# Substitutions in a minibinder against the bacterial Z1216 protein

Target, the Z1216 protein or possibly one domain of it: MTTFSHSSTTPSVSATTASGNNQSQLVATPVPDEQRISFWPQHFGLIPQWVTLEPRVFGWMDRLCEDYCGGIWNLYTLNNGGAFIAPEPDEDDGETWILFNAMNGNRAEMSPEAAGIAACLMTYSHHACRTECYAMTVHYYRLRDYALQHPECSAIMRIID

Starting design, a 79-residue minibinder: MSYSKYSPYIRIYLEGAVEWFKEIAGDDVDINDPEEFREAILETLEEEGLLEIANDKPAIRVGNIYFTADEIAEYVANR

Predicted starting complex, target first:
């Protein structure tokens, strides 16, 4: 379970009023190589200690995934203003990893991309608590919204719970 | 003035690293003394589990860029 309180407007009405708008459809866009240098300061630069975010994501991946042995990560922006990173899959597009979160005892199998999302969510939530920074909480929420519509939502949510 | 030595984004990364080390190291570290600051950087990196080695030098990795303790201390001395 995430430790953050909800802080943005969500529909308080029955589910019948939330259907069918483009704002509910989140899209992740890979960051081109020439824009990788600006990714962290552009999206996270106002957050205290933001220079530690990437290495802490790698640390969470190491903790969550025994099979993880490094590699290339891709950077992504979300059309809701969020951003995240995730491992580039090997040439085998069917690759899955087994994640285990010792803190909640949950295990889930997921793609490298979904694993990266989980590692980022763990990093963002802990960093938001560490810094008490609202902007970090907003990044957590924006990525969590993307994870909720992701095809591997159940696996991701099981790990970060 | 050596500010032109670094691109604007590299300077932003360096300033971010300096601010992080000041927050962790506290008031007892003189960041304008390069040897004292370098030592504080190394202690912080080891303590936080973020220490990496780039070209046989201790560093932090940010955005696929390695910033050595020497680079950060030199940046402060020349800014």
């Amino acid at each position: 379970m995430t430790t953050f309180s909800h802080s943005s407007t969500t529909p308080s009405v029955s589910a019948t009023t939330a259907s069918g708008n483009n704002q509910s459809q989140l899209v992740a866009t890979p960051v081109p190589d020439e824009q990788r240098i600006s990714f962290w300061p552009q999206h996270f630069g106002l957050i205290p200690q933001w220079v530690t975010l990437e290495p802490r994501v790698f640390g969470w991946m190491d903790r969550l995934c025994e099979d993880y042995c490094g590699g290339i990560w891709n950077l992504y922006t979300l059309n809701n203003g969020g951003a995240f990173i995730a491992p580039e899959p090997d040439e085998d597009d069917g690759e899955t990893w087994i994640l285990f979160n010792a803190m909640n005892g949950n295990r889930a199998e997921m793609s490298p991309e979904a694993a990266g999302i989980a590692a980022c969510l763990m990093t963002y939530s802990h960093h938001a608590c560490r810094t008490e920074c609202y902007a970090m909480t907003v990044h957590y929420y924006r990525l969590r919204d993307y994870a909720l519509q992701h095809p591997e939502c159940s696996a991701i949510m099981r790990i970060i719970d | 003035m050596s500010y032109s030595k670094y691109s604007p984004y590299i300077r932003i990364y360096l300033e971010g690293a300096v601010e992080w080390f000041k927050e962790i190291a506290g008031d007892d570290v003189d960041i304008n003394d390069p040897e004292e600051f370098r030592e504080a950087i190394l202690e912080t990196l080891e303590e936080e589990g973020l220490l990496e080695i780039a070209n046989d030098k201790p560093a932090i990795r940010v955005g696929n860029i390695y910033f050595t303790a020497d680079e950060i201390a030199e940046y402060v001395a020349n800014r």

The site was a largely helical surface of the target, mixing nonpolar residues (I37, W40, P41, W50, V51, P55, F58) with polar ones (S38, Q42, Q49, T52) and the charged E54 and R56. All structures and effects on binding were computational predictions, not measurements. Each round made one substitution in the parent, meaning the best binder so far. The first parent, the starting design, had no reliable position on the target.

## Round 1: L50->V

If tested, L50->V was expected to come out behind the parent. Valine shortened this binder loop residue while keeping it nonpolar. Neither design could be placed reliably, so no contact explained the loss.

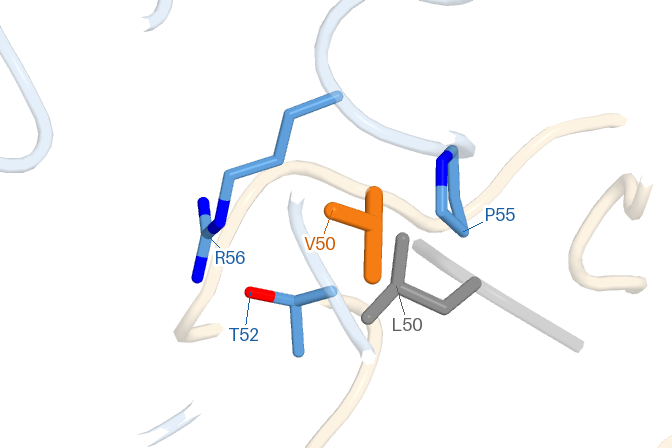
L50->V, with the old side chain in gray, the new one in orange, and target T52, P55 and R56 in blue. These views use one predicted model apiece and draw its polar contacts as dashes; the text goes by what most predictions agree on, which may be fewer bonds.

## Round 2: L50->D

Given L50->D, predicted binding dropped. Aspartate put a negative charge in place of the loop's leucine. Hydrophobic surface may have mattered here, but the binding mode remained unresolved.

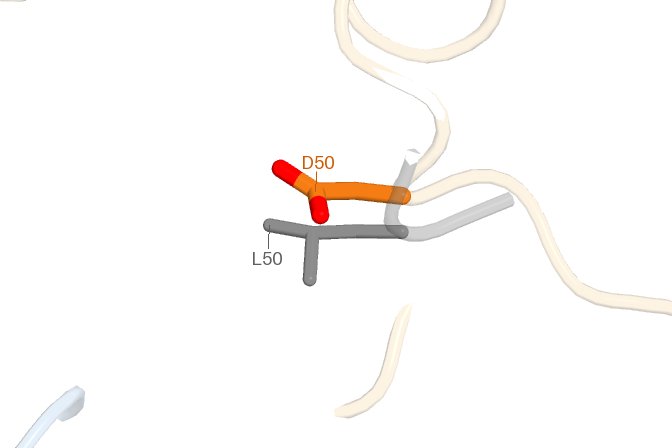
L50->D, with the old binder laid onto the new pose and no target residue near enough to draw.

## Round 3: G16->K

Following G16->K, the binder was predicted to hold the target less tightly. A long, positively charged side chain entered helix 1 where there had been none. Without a dependable complex, the effects of size and charge could not be separated.

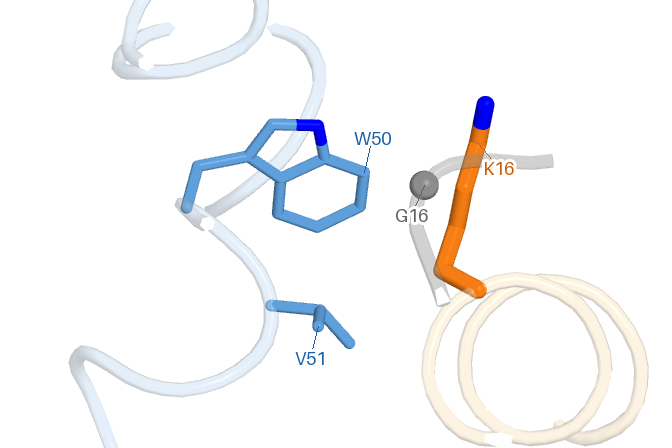
G16->K, shown with target W50 and V51.

## Round 4: V62->E

The model suggested that V62->E left affinity lower than before. Glutamate replaced a compact nonpolar residue in the binder's strand 2 with a longer, charged one. The binder's placement stayed uncertain, as did the cause of the decline.

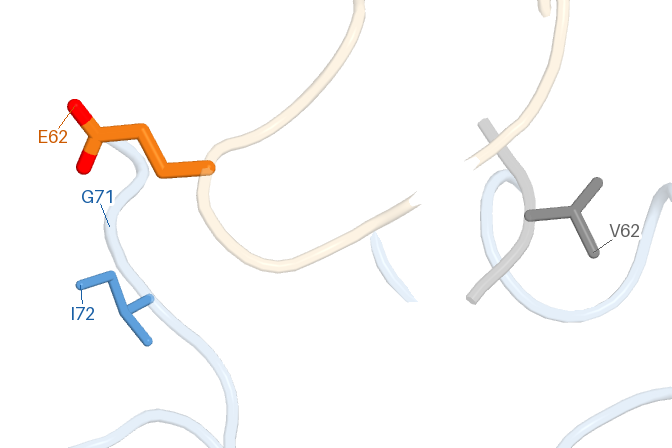
V62->E with target G71 and I72, the old binder laid onto the new pose.

## Round 5: L50->N

Once L50->N was introduced, the computed interaction weakened, again without a settled pose. Asparagine is polar but neutral. Since valine, aspartate and asparagine all fell behind, the loop plausibly benefited from leucine's combination of reach and hydrophobicity.

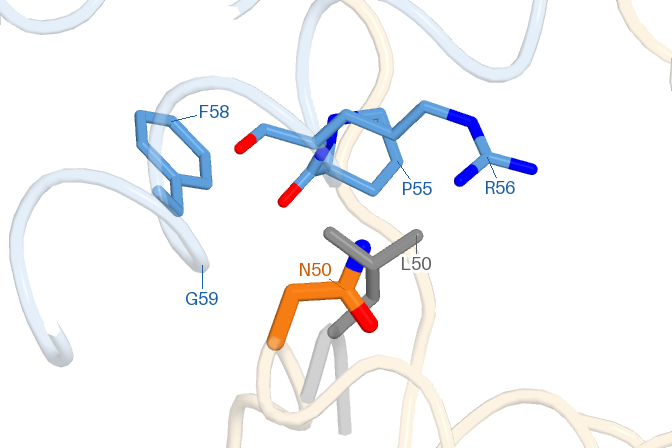
L50->N with target P55, R56, F58 and G59, the old binder laid onto the new pose.

## Round 6: I53->V

In a test, I53->V would be expected to finish about level with the parent. Valine, one carbon smaller than isoleucine, made no persistent target contact from strand 1, consistent with the lack of effect. The starting design remained the parent.

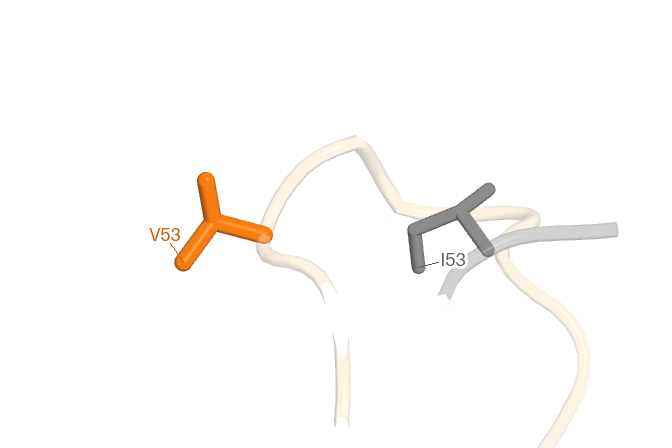
I53->V, with the old binder laid onto the new pose and no target residue within drawing range.

## Round 7: N64->G

With N64->G, predicted binding rose sharply. Whereas the parent had no defined binding mode, this variant docked with the backbone of loop residue G64 hydrogen-bonded to target E54. Glycine can adopt backbone angles that are costly for other residues, which may have let the loop turn toward the carboxylate. The substitution was carried forward.

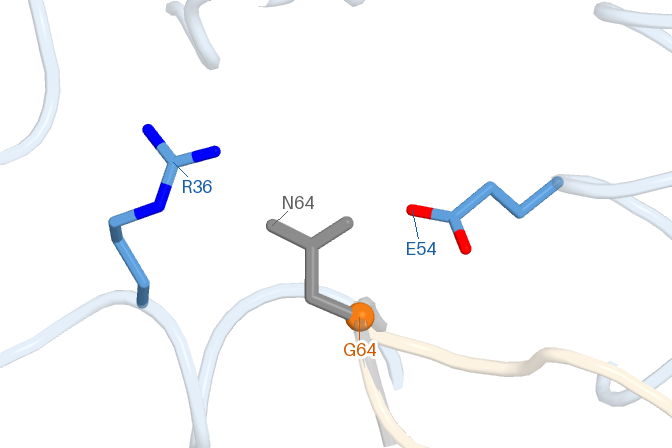
N64->G, shown with target R36 and E54.

## Round 8: G63->R

After G63->R, the binder was expected to bind less tightly. Arginine kept this loop position's backbone hydrogen bond to target E54, added a salt bridge to it and lay against target W40 and L75. However, it also brought positive charge near target R36. Elsewhere, binder G64 lost its bond to target E54, and binder R61 and I65 left target F58 and I37, respectively. The repulsion and wider disruption apparently outweighed the local gains.

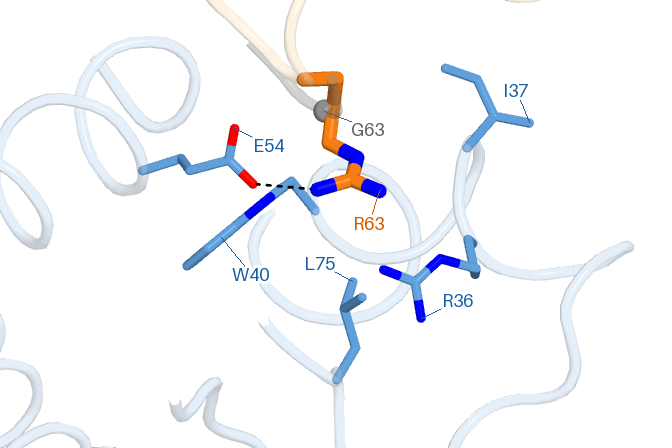
G63->R, shown with target R36, I37, W40, E54 and L75.

## Round 9: Y13->M

Modelled affinity was lower with Y13->M. From helix 1, tyrosine had hydrogen-bonded to the backbone of target I37 and nestled against target I37, W40, P41 and W50. Methionine, lacking both ring and hydroxyl, kept only the packing with I37 and W50. Binder E23 also lost its hydrogen bond and packing with target Q49, suggesting that the tyrosine helped seat the whole helix.

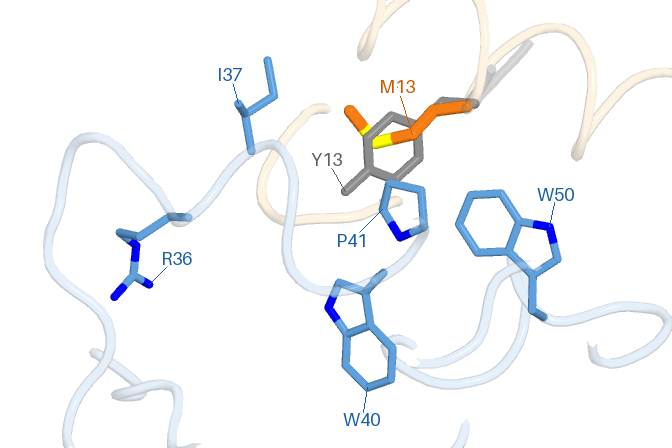
Y13->M, shown with target I37, W40, P41 and W50.

## Round 10: G16->L

Introducing G16->L greatly weakened the predicted interaction. Glycine in helix 1 had just grazed target W50 and V51, and with leucine the binder could no longer be placed reliably. Together with the earlier lysine result, this suggested that the helix approached too closely to accommodate a large side chain.

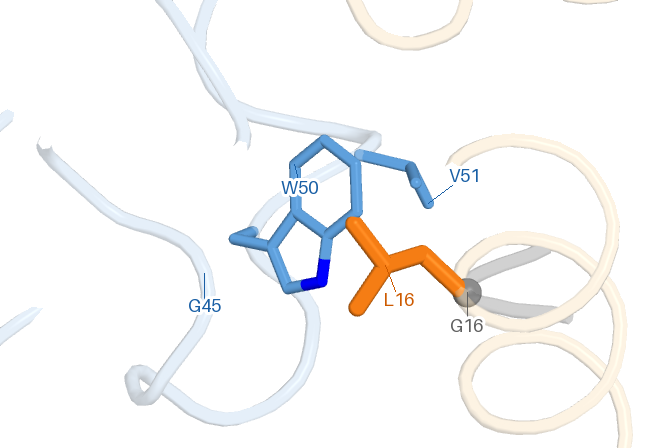
G16->L with target G45, W50 and V51, the variant laid onto the parent's pose.

## Round 11: Y13->L

If tested, Y13->L was expected to fall far behind the parent. Leucine could not reproduce tyrosine's hydrogen bond to target I37 or its flat packing surface, and no dependable complex emerged. Hydrophobicity alone seemed insufficient here, and branched leucine perhaps fitted less readily than flexible methionine.

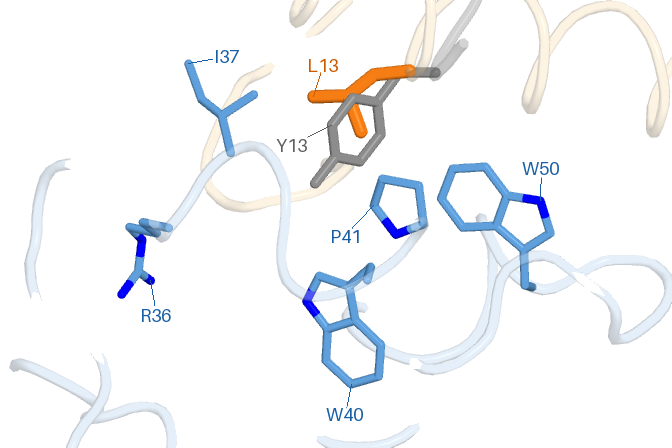
Y13->L, shown with target I37, W40, P41 and W50.

## Round 12: W20->Y

Given W20->Y, computed binding rose substantially. Both aromatic residues rested against target Q49, V51 and T52 from helix 1, so the contacts did not explain the gain. A smaller ring bearing a hydroxyl may have suited this partly polar patch better. The parent now carried N64->G/W20->Y.

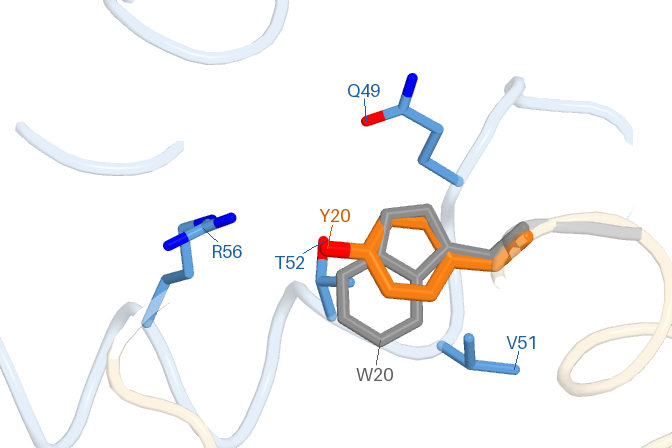
W20->Y, shown with target Q49, V51, T52 and R56.

## Round 13: E48->F

Following E48->F, the binder was predicted to bind far less tightly. Glutamate in helix 2 had formed a salt bridge with target R56, which phenylalanine merely brushed. Loss of the charge pair, with little packing in return, was the likely cause.

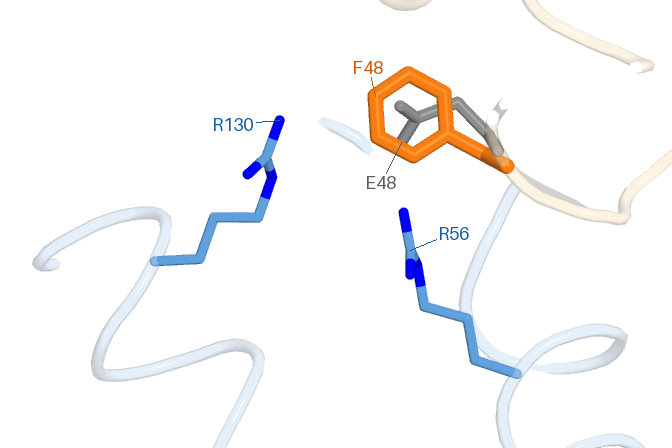
E48->F, shown with target R56 and R130.

## Round 14: S7->V

The model suggested that S7->V left affinity about where it was. The loop serine had made glancing contact with target I37, while valine made no lasting contact. Binder Y6 took up packing against I37 as binder I10 lost it, possibly an even exchange. The substitution was not kept.

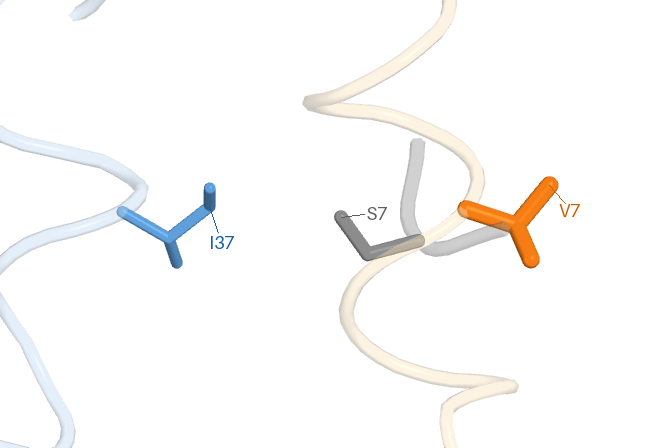
S7->V, shown with target I37.

## Round 15: Y9->S

Once Y9->S was introduced, the modelled interaction persisted at about the same strength. Tyrosine in helix 1 had covered target I37, S38 and P41 and hydrogen-bonded to target Q42. Serine reached only I37, and binder I10 lost its contact with that residue. These interactions apparently contributed little on balance, and the parent was retained.

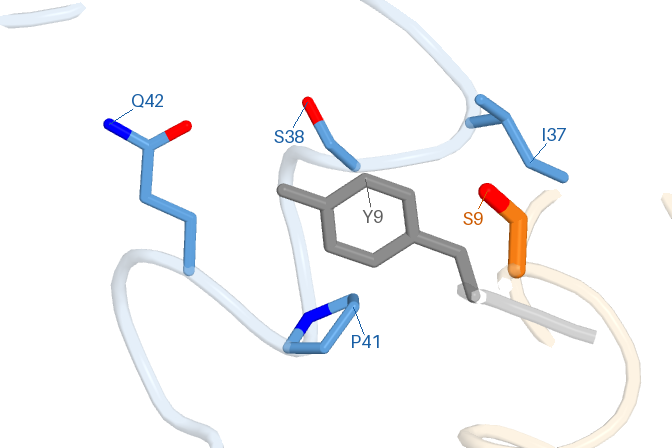
Y9->S, shown with target I37, S38, P41 and Q42.

## Round 16: I65->Q

I65->Q was expected to test roughly level with the parent. Isoleucine in strand 3 had packed against target I37, whereas polar glutamine only skimmed it, and binder I10 again lost contact. This packing seemed dispensable, and the parent stayed unchanged.

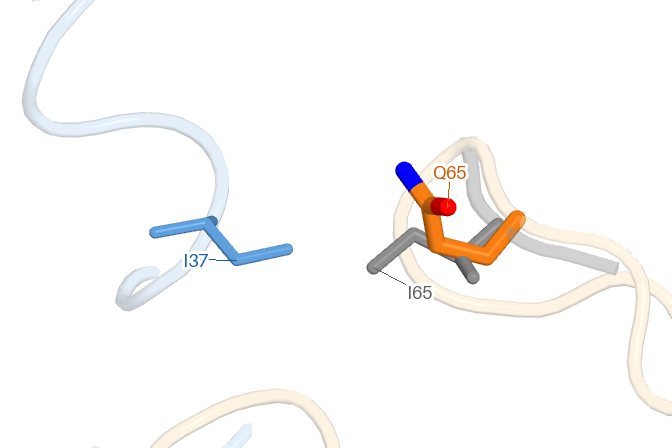
I65->Q, shown with target I37.

## Round 17: V62->S

With V62->S, predicted binding rose. Serine preserved valine's packing against target V51 from strand 2 and added a hydrogen bond to its backbone, although binder Y20 lost contact with that residue. A short hydrogen-bond donor probably suited this spot, a role that the longer, charged glutamate tried in the starting design could not fill. The substitution was carried forward.

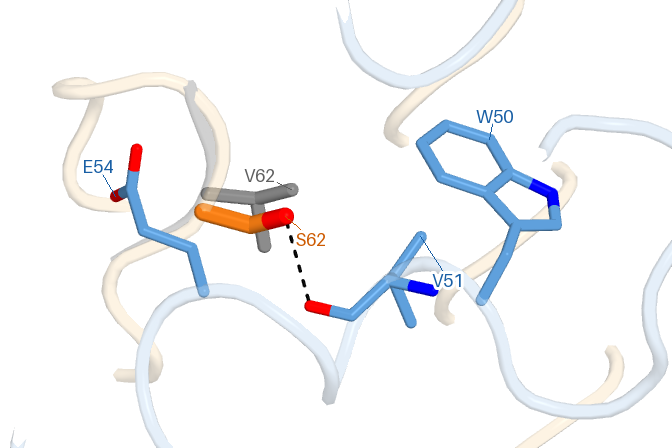
V62->S, shown with target W50, V51 and E54.

## Round 18: Y9->E

After Y9->E, the binder was predicted to bind about as tightly as the parent. Glutamate kept contact with target I37 but gave up target S38, P41 and Q42, while binder Y20 regained target V51. As with serine, losing the ring appeared to cost little. The substitution was not adopted.

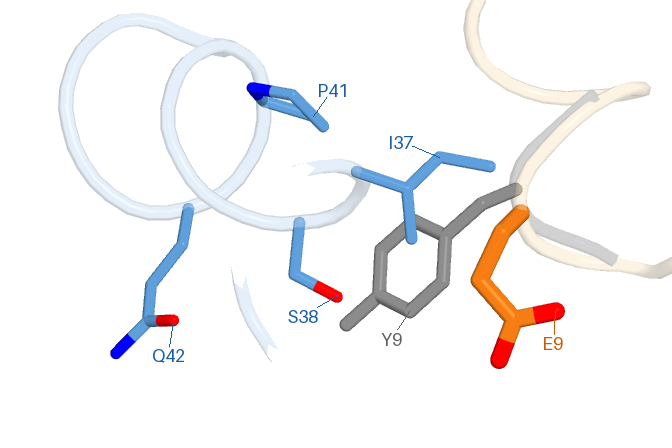
Y9->E, shown with target I37, S38, P41 and Q42.

## Round 19: I12->S

The model suggested that I12->S left affinity far lower than before. Isoleucine in helix 1 had rested against target P41 and W50, and the serine variant had no reliable binding mode. A small polar side chain presumably could not cover these nonpolar rings.

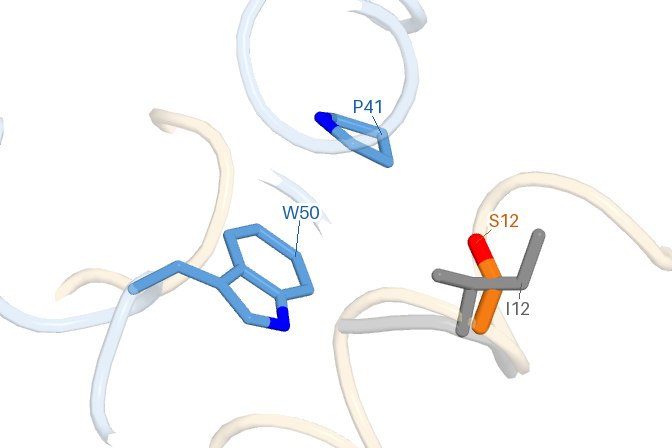
I12->S with target P41 and W50, the variant laid onto the parent's pose.

## The design carrying W20->Y/V62->S/N64->G

Best design overall: MSYSKYSPYIRIYLEGAVEYFKEIAGDDVDINDPEEFREAILETLEEEGLLEIANDKPAIRSGGIYFTADEIAEYVANR

This design was predicted to bind far better than the start, through a confidently modelled interface.

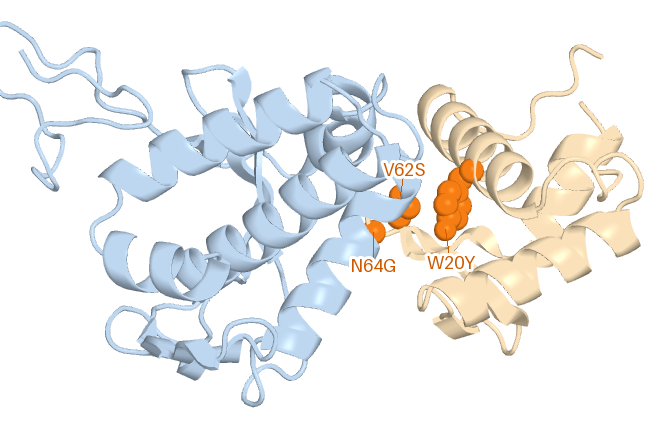
The final complex, with the target in pale blue, the binder in pale orange and the side chains changed by W20->Y/V62->S/N64->G as orange spheres.

The predictions favored a binder whose helix 1 offered a hydrophobic I12 to target P41 and W50, alongside Y13, whose ring and hydroxyl combined packing with a hydrogen bond to target I37. Further along, they preferred glycine at position 16 and tyrosine over tryptophan at position 20. In the final complex, binder Y20 lay against target Q49 and T52 and hydrogen-bonded to target R56, while binder E23 engaged target Q49.

Beyond that helix, they favored an acidic E48 opposite target R56 and leucine at binder position 50, which ultimately met target T52 and P55. Small residues suited binder positions 62 to 64: serine bonded to the backbone of target V51, and both glycines offered their backbones to target E54, which also paired with binder R61.

Binder positions 7, 9, 53 and 65 tolerated the substitutions tried. The predictions argued against large side chains at 16 or 63, nonaromatic residues at 13, smaller or polar replacements at 12 or 50, glutamate at 62, and removal of the negative charge at 48.